# Side-chain replacements in a nanobody against a YolD-like protein

The nanobody covered a mostly helical surface of a YolD-like family protein from Bacillaceae, where hydrophobic side chains lay beside polar and charged ones. All structures and outcomes here were computed, not measured.

Target sequence: MIRDRGLKKWKGFFMPEHISMLNKCYVDGKKLKKPVIDEQEFEEIGVIVMESLNYLVQIKLTVWQEGYFKYHSGVVSKVDQLMKYILLEIEGRNERIMIGNITGAERI

Starting nanobody: QLQLQESGPGLVKPSETLSLTCTVSGGSVSDYRYHWGWIRQPPGKGLEWIGHINYRGYTKYNPSLENRVTISVDTSKNQFSLKLSSVTAADTAVYYCARIRLLWFSPVEVDYRGQGTLVTVSS

Predicted structure:
Amino acid sequence: MIRDRGLKKWKGFFMPEHISMLNKCYVDGKKLKKPVIDEQEFEEIGVIVMESLNYLVQIKLTVWQEGYFKYHSGVVSKVDQLMKYILLEIEGRNERIMIGNITGAERI
Amino acid sequence: QLQLQESGPGLVKPSETLSLTCTVSGGSVSDYRYHWGWIRQPPGKGLEWIGHINYRGYTKYNPSLENRVTISVDTSKNQFSLKLSSVTAADTAVYYCARIRLLWFSPVEVDYRGQGTLVTVSS
Repeated sequence: MIRDRGLKKWKGFFMPEHISMLNKCYVDGKKLKKPVIDEQEFEEIGVIVMESLNYLVQIKLTVWQEGYFKYHSGVVSKVDQLMKYILLEIEGRNERIMIGNITGAERI
Repeated sequence: QLQLQESGPGLVKPSETLSLTCTVSGGSVSDYRYHWGWIRQPPGKGLEWIGHINYRGYTKYNPSLENRVTISVDTSKNQFSLKLSSVTAADTAVYYCARIRLLWFSPVEVDYRGQGTLVTVSS
């Protein structure tokens, strides 16, 4: 977890690189606000993810990354409850997506 | 109160198709939170998962049986069914229908099942 607060305040808070701070969204006034999803929305996302894992159906995830929403489509190949991530298989490659960054899911 | 009731022939001849239906009352097979499954227990052995289906009709089967099994759902009758083709004496078992929860932060669980029905494969 730990993104941090980026810029946070400290001495050297202008250091650009903790997570991907050189990306185009490091200007604070331009960053989007991370949405807060409630428990019901979280459970509904989980239903869709688990359908993909169990039945191999393709889904589209909305993922909060680096101040922006990104969309990834594929089939879930793993849900790791301990490390809190999923693997989404996209064209034969797995992409690791942190569960806490998933803000939406839809069936395709 | 949710109830699941298996129905179907208790005797099936070898090489024929075993066909069972589960009638759901007090709940809906269309409920997106649940999956509907079949499990069997051969005499003197442990439980064997056969497969399950969700409200949208997607299925997942035990690989050892997948060439012979079809699970389907009939939302208008609030039922789901099992067909197992080309049966042999090894398919003699008590068959259970079940409601299954597949939640991403919880263990897989069967939270309701029927009382079971014995199906014997014999000449």

At the start, the binder's CDR3 loop lay over target F42, I45, G46, V49, M50 and I99, while CDR2 faced target E51, Y55, V57 and R107. Numbering is sequential along each chain, not by an antibody scheme. Each mutant was made from, and compared with, the best design so far, called the template.

## Y32D/H35Y/R56E/V110I

Against Y32D/H35Y/R56E/V110I, the template remained the better predicted binder. Binder Y32 had rested on target V47, H35 had hydrogen-bonded to target Y55, and R56 had sat near the like charge of target R107. Glutamate might have relieved that repulsion, but the mutant could not be placed reliably, and no single replacement could be blamed.

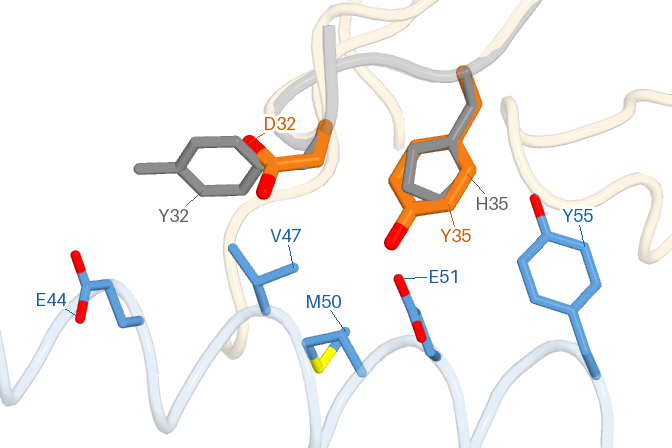
H35Y and Y32D on the template's pose, with old side chains gray, new ones orange, and target residues, including V47, E51 and Y55, blue. Only one of the repeated predictions is pictured each time, with dashes for its possible hydrogen bonds; the text goes by what most predictions agree on, which may be fewer bonds.

## Y55V/Y58I/W104Y/F105I

According to the model, Y55V/Y58I/W104Y/F105I decreased binding. Four aromatic side chains shrank, including binder W104 and F105, which had covered the hydrophobic patch around target F42 and I99. Lost packing was a plausible cause, though no dependable pose emerged to show it.

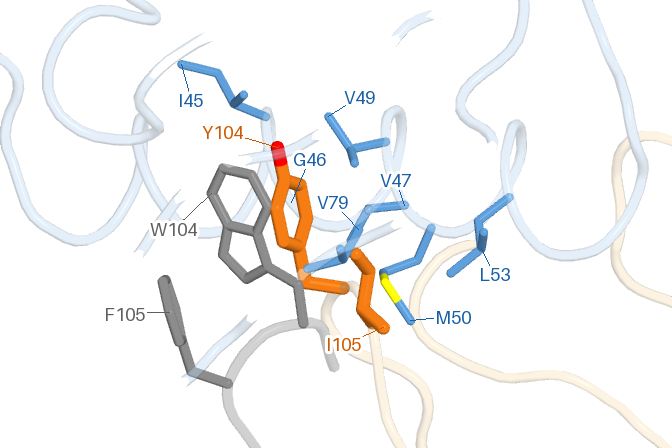
W104Y and F105I on the template's pose, near target I45, G46, V49 and M50.

## Y55N

Introducing Y55N kept predicted affinity about the same, and the template was retained. The binder's tyrosine had hydrogen-bonded to target R107, whereas asparagine found no lasting partner. That bond was perhaps worth little, or was offset by a new one from binder H52 to target Y55.

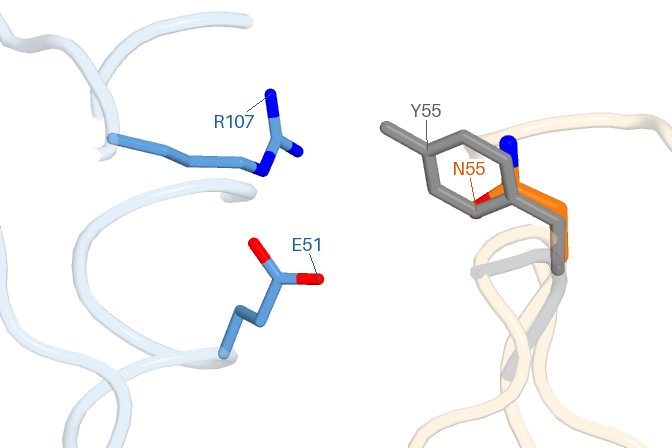
Binder Y55N beside target E51 and R107.

## H35Q/L103S/P107G/Y112D

With H35Q/L103S/P107G/Y112D, the binder was predicted to grip the target better, and this mutant became the template. Binder Q35 still lay against target Y55, without histidine's hydrogen bond. Binder S103 and G107 only grazed target M50, and D112 made no steady contact.

The binder also moved: its H52 gained a hydrogen bond to target Y55 and contact with target N54, and its L102 reached target Y55. Binder Y32 eased off target V47, and R56 left the positive charge of target R107. The new seating may explain the gain, which could not be assigned to one replacement.

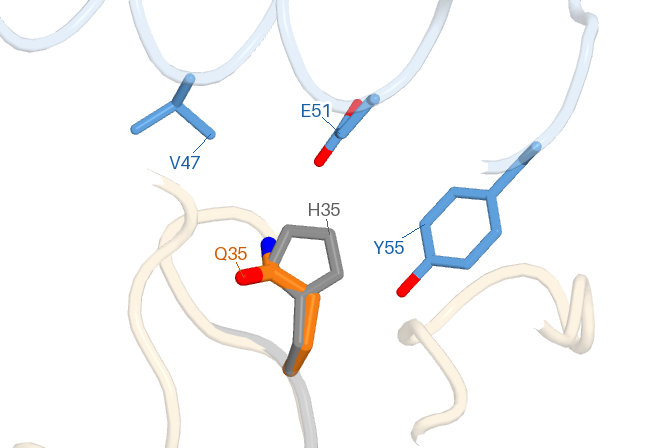
H35Q near target V47, E51 and Y55, with the earlier binder overlaid on the mutant's pose.

## Y32W/Y58F/G107V/V110L

For Y32W/Y58F/G107V/V110L, predicted affinity fell sharply. Binder Y32 and G107, both in glancing contact with the target, became bulkier, while Y58, lying against target Y55 and V57, lost its hydroxyl. Crowding was possible, but the mutant's position was too uncertain to tell.

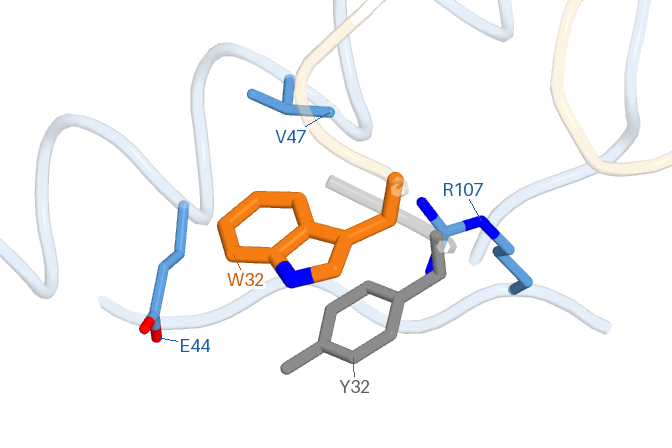
Y32W beside target E44, V47 and R107.

## R56N

Once R56N was made, the template was outperformed in the prediction, so the replacement was carried forward. Arginine had hydrogen-bonded to the backbone of target I108. Asparagine held no steady contact, but binder Q35 gained a hydrogen bond to target E51. A short, neutral side chain may have let the nearby polar groups settle more favorably.

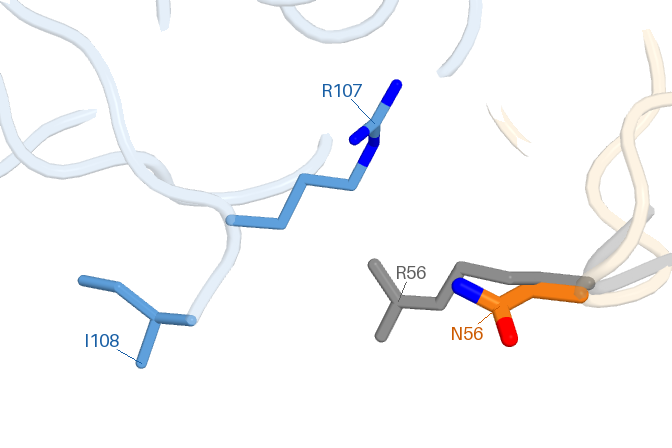
R56N beside target R107 and I108.

## G107A

In the structural model, G107A decreased binding. Glycine had brushed target M50, and alanine did not. Binder W104 also lost its packing against that methionine, although it gained a hydrogen bond to the backbone of target F42. Glycine allows backbone angles that other residues disfavor, so even one methyl group may have disturbed CDR3.

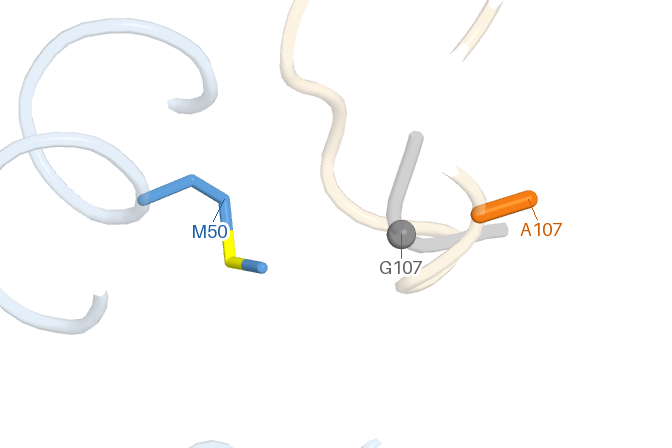
G107A beside target M50.

## N54W

Introducing N54W into the binder greatly lowered its predicted affinity. The asparagine had nestled against target Y55, and with tryptophan no reliable pose was found. The large indole probably did not fit a space suited to a small polar amide.

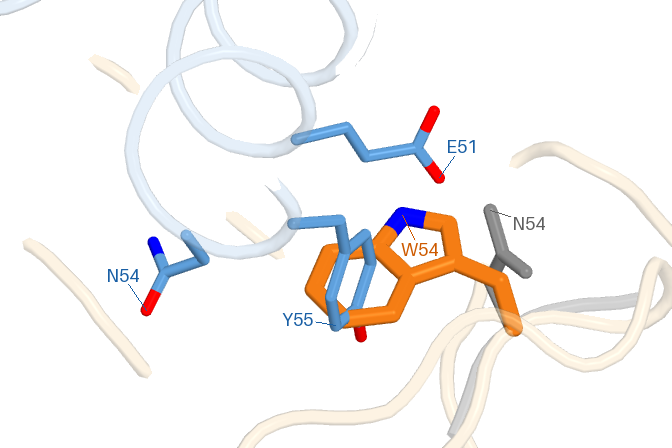
Binder N54W on the template's pose, near target E51, N54 and Y55.

## Y58I

With Y58I, the modelled grip was far worse. Tyrosine had spanned target Y55 and V57, whereas isoleucine reached only the former. The binder shifted, and its L102 also lost target Y55. A shorter, branched side chain apparently could not stand in for the flat ring, despite being hydrophobic.

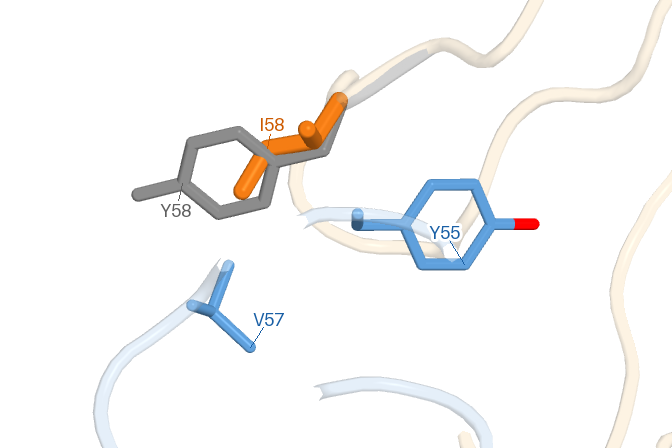
Y58I near target Y55 and V57, with the earlier binder overlaid on the mutant's pose.

## Y32W/T59S/R101H/W104T

For Y32W/T59S/R101H/W104T, computed affinity dropped far below the template's. Binder Y32 had leaned on target R107, R101 on target V47, and W104 on the hydrophobic patch. Threonine offers far less nonpolar surface than tryptophan, making W104T a likely contributor, but its effect was not isolated and the mutant had no trustworthy pose.

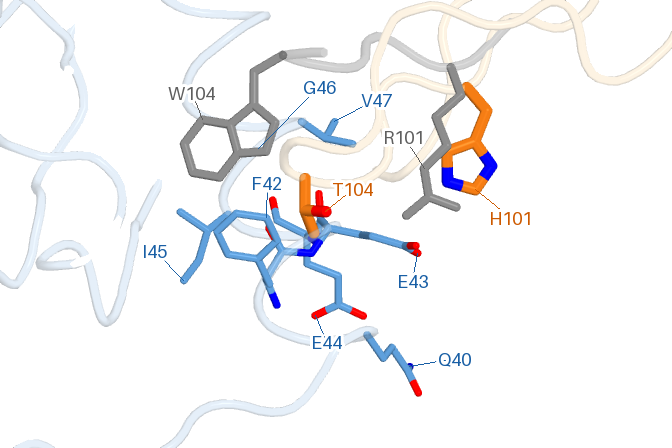
W104T and R101H on the template's pose, near target F42, I45, G46 and V47.

## K60R

When K60R was tried, the template was still predicted to bind better. Lysine and arginine both lay against target N54 and Y55, and both carry a positive charge. The contacts did not explain the loss.

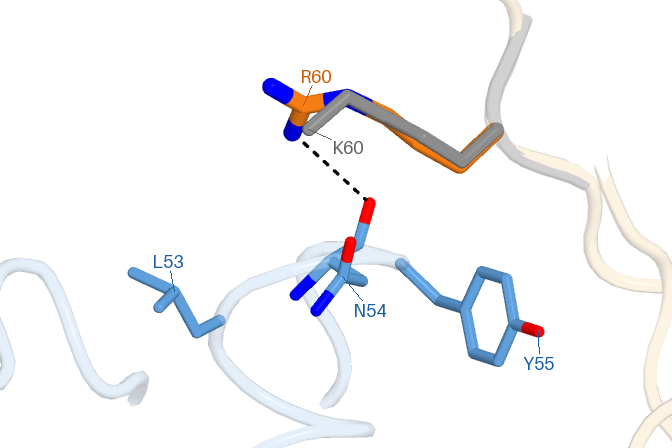
K60R beside target L53, N54 and Y55.

## Y32G

The model indicated that Y32G increased binding, and this mutant became the template. The ring's packing against target R107 vanished, but the hydrogen bond from the binder's backbone to that arginine survived, as it needed no side chain. Binder N54 gained contact with target E51, suggesting that removing the ring allowed a closer fit nearby.

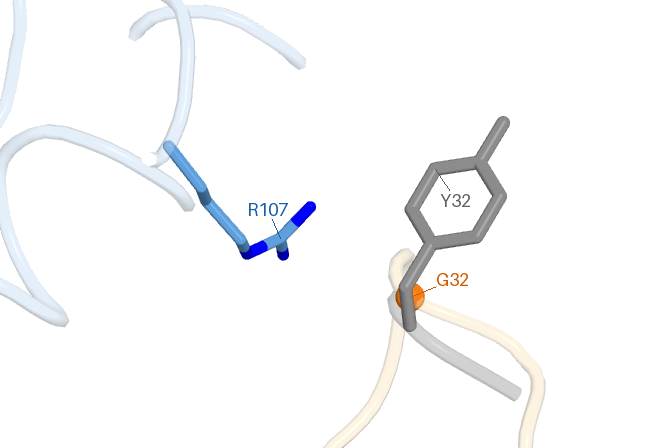
Y32G beside target R107.

## S103M

Introducing S103M lowered predicted affinity. Like serine, methionine only skimmed target M50. Binder W104 gained a hydrogen bond to the backbone of target F42, and F105 reached target I99. However, W104 lost its packing on target M50 and its backbone bond to target Q81, while binder R101 left target V47. These losses seemingly outweighed the gains.

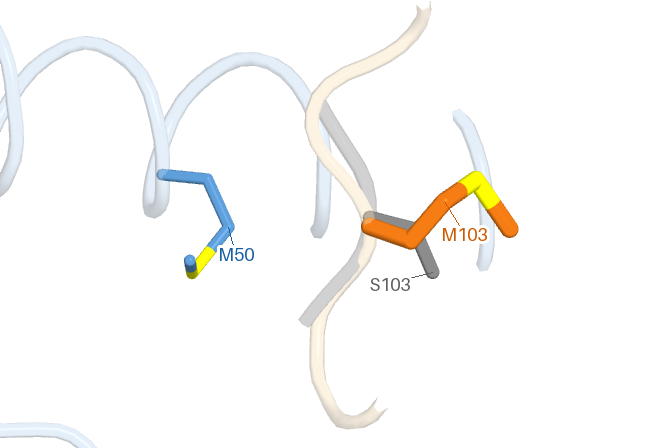
S103M beside target M50.

## Y55D

With Y55D, the binder was expected to hold the target less well. Tyrosine had by now only slight contact with target R107. Aspartate formed a salt bridge to it, but also approached the negative charge of target E51, and binder R101 lost target V47. Repulsion and lost packing may have cost more than the bridge returned.

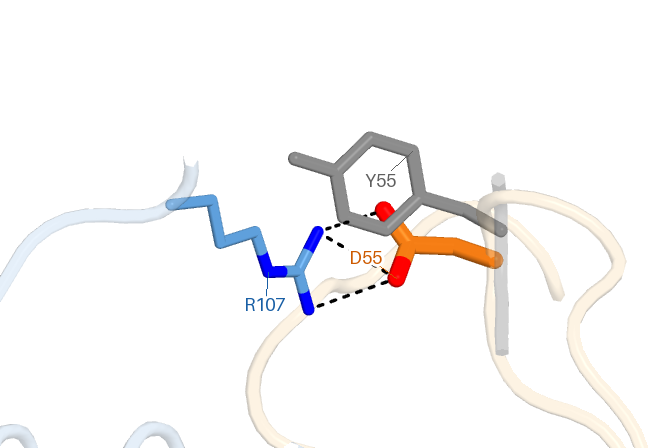
Binder Y55D beside target R107.

## G32Q/N54H/K60R/S103D

For G32Q/N54H/K60R/S103D, predicted affinity fell steeply. Binder G32, N54 and K60 had hydrogen-bonded to target R107, E51 and N54, respectively, and the mutant could not be positioned with confidence. K60R had already been unfavorable alone, but each replacement's share here was unknown.

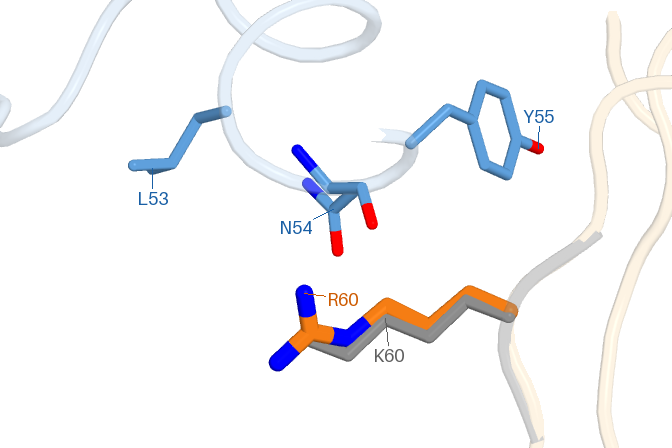
K60R on the template's pose, near target L53, N54 and Y55.

## S103R

With S103R in place, the template was roughly matched in predicted binding, and it was kept. Where serine had grazed target M50, arginine formed a salt bridge with target E43. Binder W104 and F105 reached target V79, and W104 bonded to the backbone of target F42. Yet the contacts with target V47, M50 and Q81 lost in S103M were lost again, so gains and losses appeared to cancel.

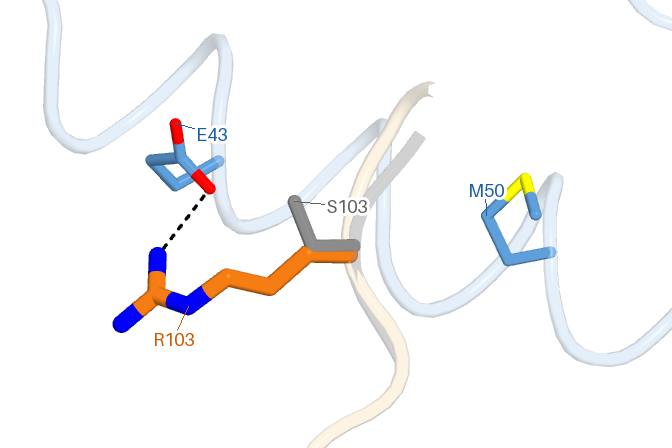
S103R beside target E43 and M50.

## H52L/T59L/L102E/W104M

According to the model, H52L/T59L/L102E/W104M greatly decreased binding. Leucine could not reproduce the hydrogen bond from binder H52 to target Y55. Glutamate put a charge where L102 had packed against target M50, E51, N54 and Y55, and methionine lacked the broad ring of W104. Any of these could have mattered, and no reliable pose distinguished them.

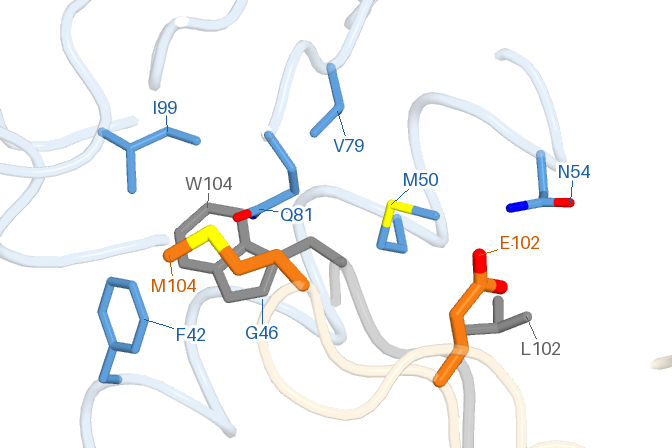
W104M and L102E on the template's pose, near target F42, M50, N54 and I99.

## The final design and what the target favors

The best design carried Y32G/H35Q/R56N/L103S/P107G/Y112D. It was predicted to bind far better than the start, with moderate confidence in its modelled interface.

Final nanobody: QLQLQESGPGLVKPSETLSLTCTVSGGSVSDGRYQWGWIRQPPGKGLEWIGHINYNGYTKYNPSLENRVTISVDTSKNQFSLKLSSVTAADTAVYYCARIRLSWFSGVEVDDRGQGTLVTVSS

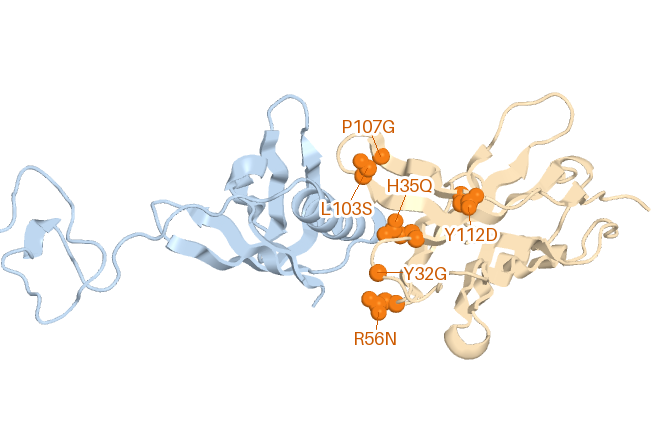
The final complex, with the target pale blue, the binder pale orange, and side chains that differ from the start as orange spheres.

The predictions favored a binder anchored in two places. In CDR3, a large aromatic side chain, W104, covered target F42, I45, G46, V49, M50 and I99 while its backbone bonded to target Q81. Binder F105 added packing on target F42, and R101 on target V47. Around target Y55, the binder supplied aromatic Y58, nonpolar L102, and the hydrogen-bonding Q35, H52, N54 and K60. Single replacements supported the choices at binder positions 54, 58 and 60, whereas the others rested on contacts and combined mutants.

Elsewhere on the binder, the predictions favored glycine at 32 and 107, neutral asparagine at 56, and serine or arginine over methionine at 103. They argued against great bulk at 54, losing the ring at 58, arginine at 60, a negative charge at 55 beside target E51 and, less directly, shrinking W104.